The antibody Fv covers a mostly helical surface of a DUF2267 domain-containing protein from Geotalea, where proline, alanine and isoleucine side chains lie among acidic and polar ones. All structures and binding outcomes here are computed, not measured.

Target sequence: MDYRSYMNQVMELPFINDEKAADSAIKTVLGVLASKIDEDWARELTNILPPELDFSTLRGQQQAPVQLSIDDFFSAVAEQMHLDWQQARDLVGRVFHCVKESEEGADIMGEIETKLPPDWAAIVDQA

Starting Fv: VH: QVQLQESGPGLVKPSETLSLTCTVSGYSITDLGIWNWIRQPFGKGLEWMGYIFNTGKTYFNPSLKNRVTISRDTSKNQFSLKLSSVTAADTAVYYCARWDLMDLREYWGQGTTVTVSS VL: DIQMTQSPSSLSASVGDRVTITCRASQDISGYLNWYQQKPGKAPKLLIYYADKLQSGVPSRFSGSGSGTDYTFTISSLQPEDIATYFCQQTYSTEYTFGGGTKLEIK

Numbering is sequential along each chain. Binder residues are marked HC (heavy chain) or LC (light chain), and unmarked residues belong to the target. Each mutant is made from and compared with the baseline, the best design so far.

HC F53W with HC Y59N greatly reduces predicted binding. In the baseline, HC Phe53 lies against Ala121, Ala122 and Asp125, and HC Tyr59 hydrogen-bonds to Glu113. The mutant has no reliable pose. Tryptophan may crowd the helix, or asparagine may fall short of Glu113, but the effects cannot be separated.

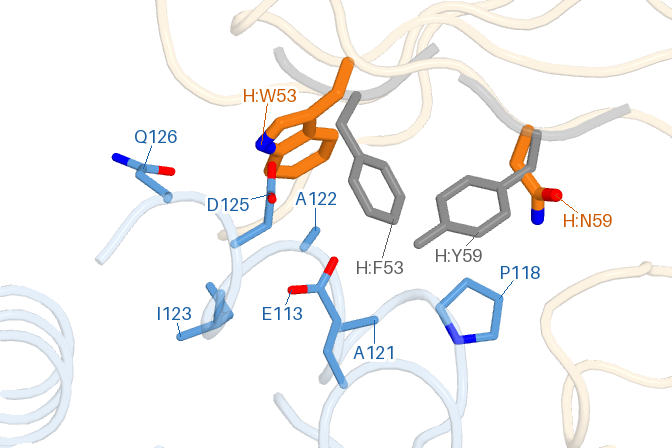
HC F53W and Y59N are overlaid on the baseline pose near Glu113, Ala121, Ala122 and Asp125, with old side chains gray, new ones orange and target residues blue. Throughout, dashed lines are the polar contacts of just the one model drawn; the text counts only contacts that most of the models share.

With LC T91S, Y92M and S93G, predicted binding is essentially unchanged. LC Met92 trades the tyrosine's packing on Pro117 for glancing contact with Leu116, Pro117 and Pro118. LC positions 91 and 93 remain peripheral, so these CDR-L3 side chains appear to contribute little directly.

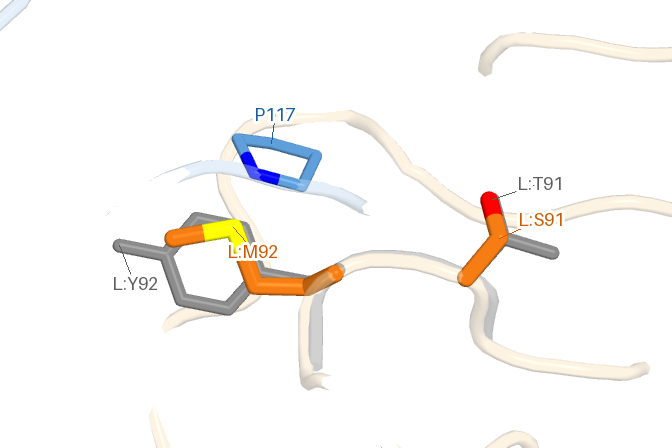
LC Y92M and T91S are shown with Pro117.

LC S93G alone gives a much poorer predicted binder. The serine only grazes Pro118, yet the mutant cannot be placed with confidence. Glycine may loosen the loop, although the preceding combination tolerates it.

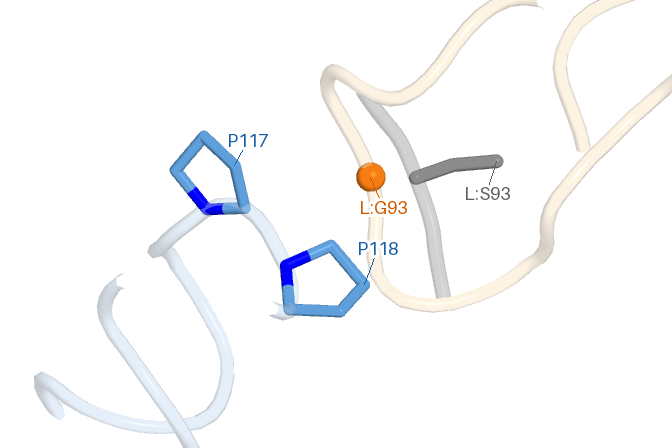
LC S93G is overlaid on the baseline pose beside Pro117 and Pro118.

LC K53R with LC T91S leaves the modelled interaction about as strong as before. The branched, charged tip of arginine keeps the lysine's salt bridge to Asp72, adds another to Asp71 and hydrogen-bonds to Ser69. LC Ser91 stays peripheral, and LC Tyr50 loses its packing on Leu68, possibly offsetting the gains.

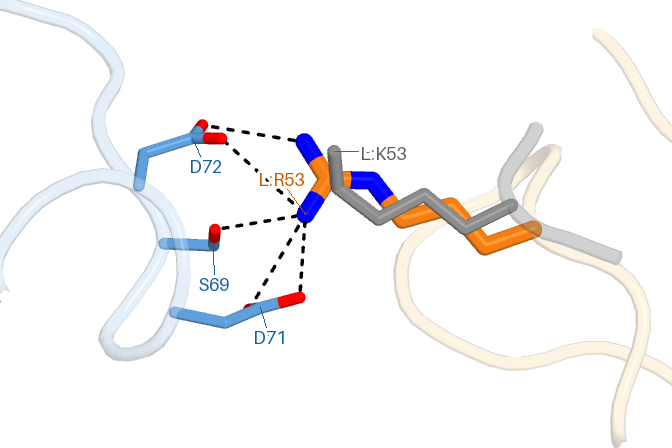
LC K53R is shown with Ser69, Asp71 and Asp72.

On HC L104G, the modelled interface deteriorates sharply. The CDR-H3 leucine rests against Asp71, whereas the glycine mutant yields no dependable pose. Glycine removes the side chain and frees the backbone, which may leave the loop poorly organized.

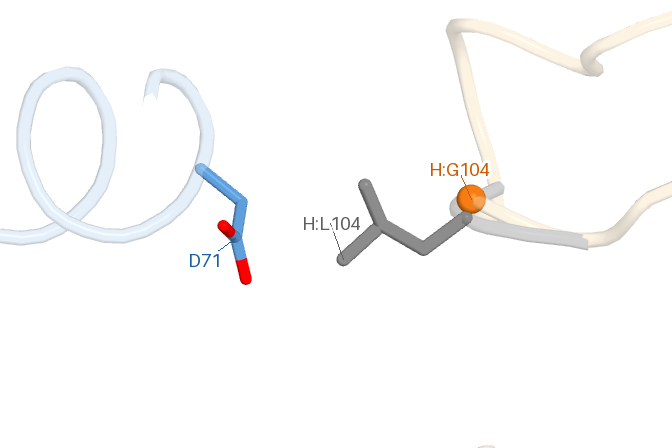
HC L104G is overlaid on the baseline pose next to Asp71.

HC W35S with LC Y92M improves predicted binding, and this mutant becomes the baseline. Neither residue at HC position 35 contacts the target consistently, and LC Met92 again only brushes Leu116, Pro117 and Pro118. The contacts do not explain the gain, and neither mutation can be credited alone.

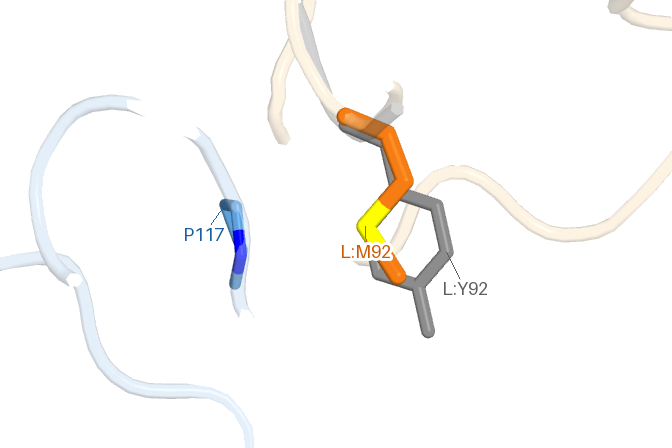
LC Y92M is shown beside Pro117.

Predicted binding is about the same after LC T91S alone. Both side chains only skim Pro117 and Pro118, so threonine's extra methyl group seems dispensable.

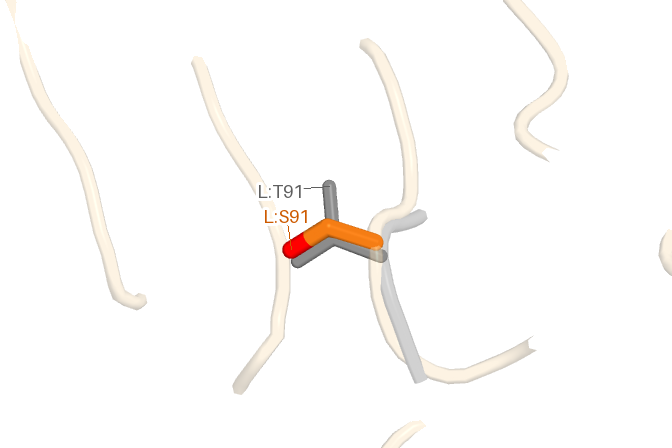
LC T91S is shown with no target residue close enough to draw.

The mutant combining HC F53L, LC G31N and LC S93G is expected to be a weaker binder. HC Leu53 keeps contact with Ala122 but loses Ala121 and Asp125, suggesting that a flat ring covers this helix better. LC Asn31 and LC Gly93 lightly touch Gln67 and Pro118, respectively, while LC Tyr32 loses its hydrogen bond and packing with Asp119. The glycine could also account for the decline.

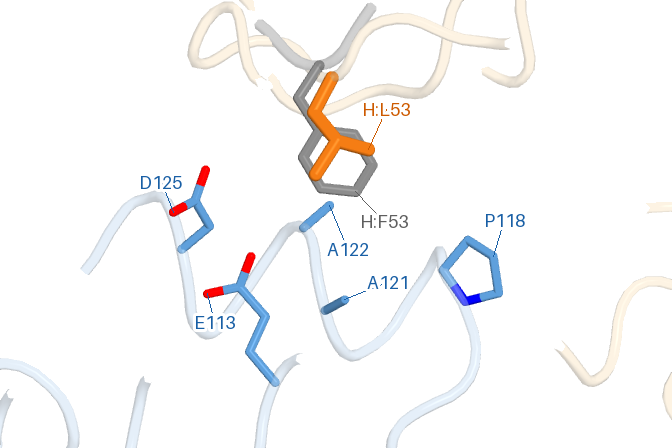
HC F53L is shown near Pro118, Ala121, Ala122 and Asp125.

With HC T30D, HC L104P and LC G31N, the modelled interaction gets stronger, and all three are carried forward. HC position 30 still makes no consistent contact, and LC Asn31 just reaches Gln67. HC Pro104 gives up the leucine's packing on Asp71 and Trp85, and LC Tyr32 loses a hydrogen bond to the Leu68 backbone. Contacts therefore do not explain the gain. Proline may stiffen CDR-H3 where glycine loosens it, but its effect is not isolated.

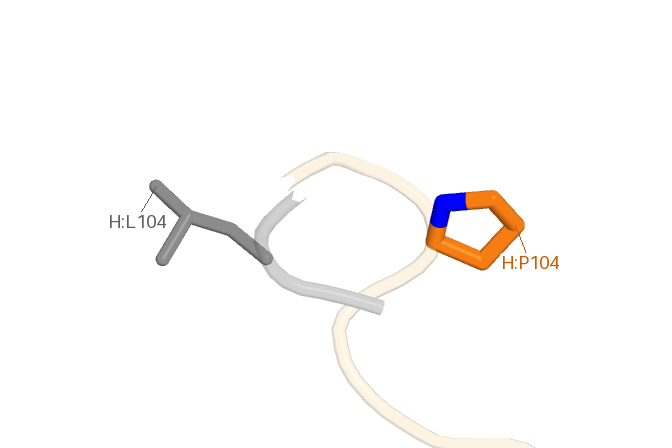
HC L104P is shown with the previous binder overlaid on the new pose and no target residue near enough to draw.

LC S93G on this baseline makes the modelled interaction far weaker. The glycine grazes Leu116 as well as Pro118, and LC Tyr50 even gains a hydrogen bond to the Gln67 backbone. An effect on loop conformation seems more likely than a lost contact.

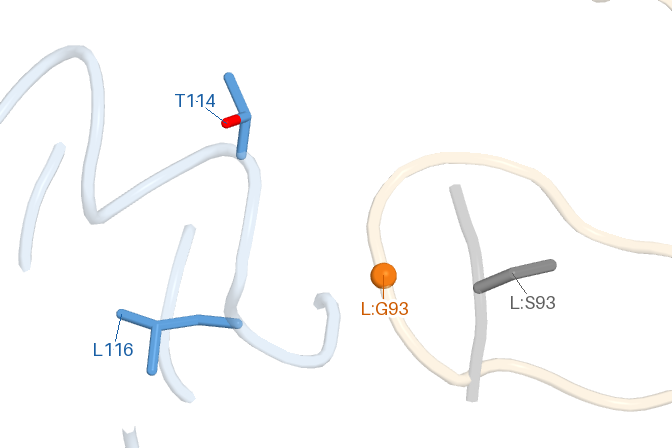
LC S93G is shown with Thr114 and Leu116.

HC T55S with LC Y32D has little effect on predicted binding. HC Ser55 loses the threonine's packing on Asp125 and Gln126 but hydrogen-bonds to Asp125 through both side chain and backbone. LC Asp32 keeps contact with Pro117 while losing the tyrosine's packing on Asp119 and hydrogen bonds to Asp119 and Trp120. Nearby, HC Asn54 gains packing on Gln126, HC Lys57 loses packing on Asp125, and LC Tyr50 loses a bond to the Ser69 backbone. Why these losses are tolerated is unclear.

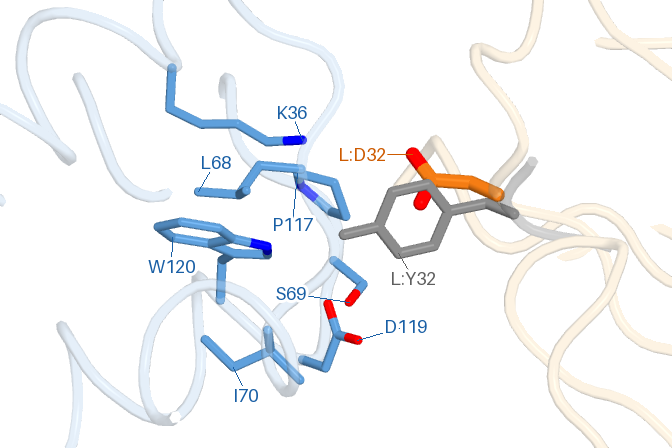
LC Y32D is shown near Pro117, Asp119 and Trp120.

HC Y59N with the reversion LC M92Y produces a far poorer predicted binder. In the baseline, HC Tyr59 only grazes Glu113 and LC Met92 makes light contact around Pro117, yet the mutant has no trustworthy pose. Both mutants containing HC Asn59 behave this way, which casts suspicion on it without isolating it.

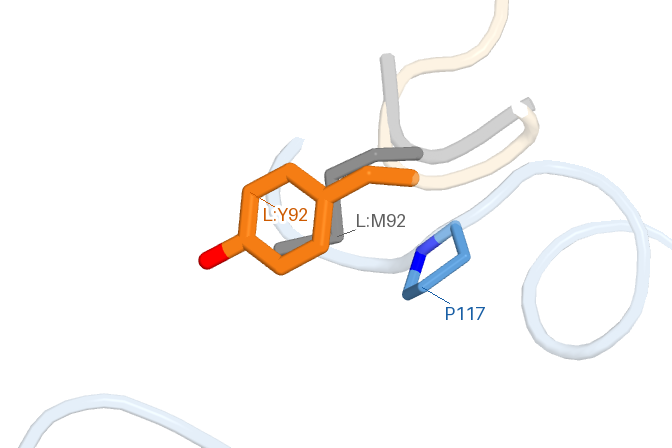
LC M92Y is overlaid on the baseline pose beside Pro117.

For HC F53Y with LC S93G, predicted binding is strongly reduced. HC Tyr53 preserves the ring's packing and adds a hydrogen bond to the Pro118 backbone, although HC Thr55 loses packing on Gln126 and HC Lys57 on Asp125. LC Gly93 stays peripheral. Because that glycine alone causes a large drop, the tyrosine cannot be judged.

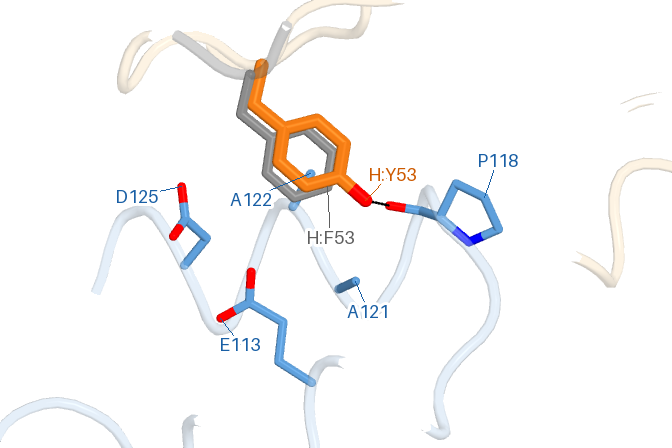
HC F53Y is shown with Pro118, Ala121, Ala122 and Asp125.

The modelled interface improves with HC R105M, which joins the baseline. The arginine forms a salt bridge with Asp71, whereas methionine has no persistent target contact, and HC Lys57 also loses packing on Asp125. These losses do not explain the gain, though a neutral side chain may suit CDR-H3 better or cost less to shield from water.

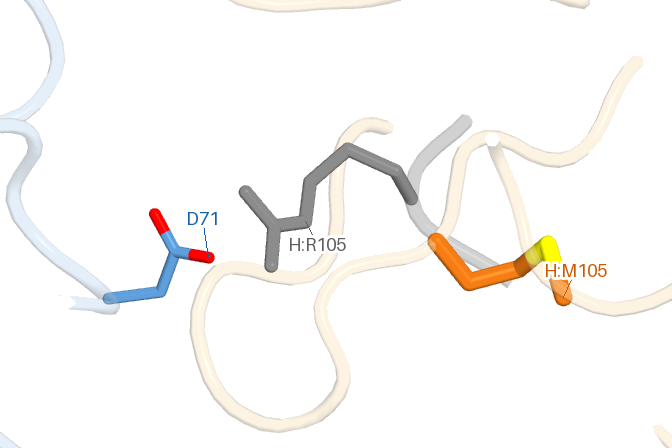
HC R105M is shown beside Asp71.

This mutant is the best design overall, carrying HC T30D, W35S, L104P and R105M with LC G31N and Y92M. Its interface is confidently modelled, and it is expected to be a much stronger binder than the starting Fv.

Final Fv: VH: QVQLQESGPGLVKPSETLSLTCTVSGYSIDDLGISNWIRQPFGKGLEWMGYIFNTGKTYFNPSLKNRVTISRDTSKNQFSLKLSSVTAADTAVYYCARWDLMDPMEYWGQGTTVTVSS VL: DIQMTQSPSSLSASVGDRVTITCRASQDISNYLNWYQQKPGKAPKLLIYYADKLQSGVPSRFSGSGSGTDYTFTISSLQPEDIATYFCQQTMSTEYTFGGGTKLEIK

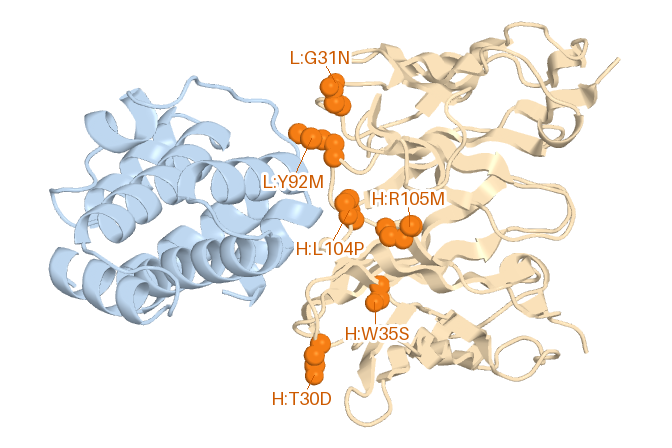
The final complex is shown with the target pale blue, the binder pale orange and mutated side chains as orange spheres.

The predictions favor nonpolar and aromatic cover over the stretch from Pro117 to Ile123, supplied by HC Leu32, Ile34, Tyr51, Phe53 and Leu101 and LC Tyr96, with HC Met102 against Trp85 and Arg89. Polar partners line the edges: HC Asn54 and Thr55 hydrogen-bond to Gln126 and Asp125, while HC Lys57 and LC Lys53 pair with Glu113 and Asp72. LC Ser30, Tyr49 and Tyr50 bond to Gln67, Asp71 and the Leu68 backbone. LC Tyr32 bonds to Asp119 and Trp120, but aspartate is tolerated there alongside HC Ser55.

The predictions also favor methionine over arginine at HC position 105 and, within the combinations tested, proline at HC 104 and methionine at LC 92. They argue against glycine at HC 104 and, in most backgrounds, LC 93, and more tentatively against replacing HC Phe53 or Tyr59. Extra salt bridges to Asp71 bring no predicted benefit, and the gains appear to come mainly from changes around the interface, possibly through loop shape.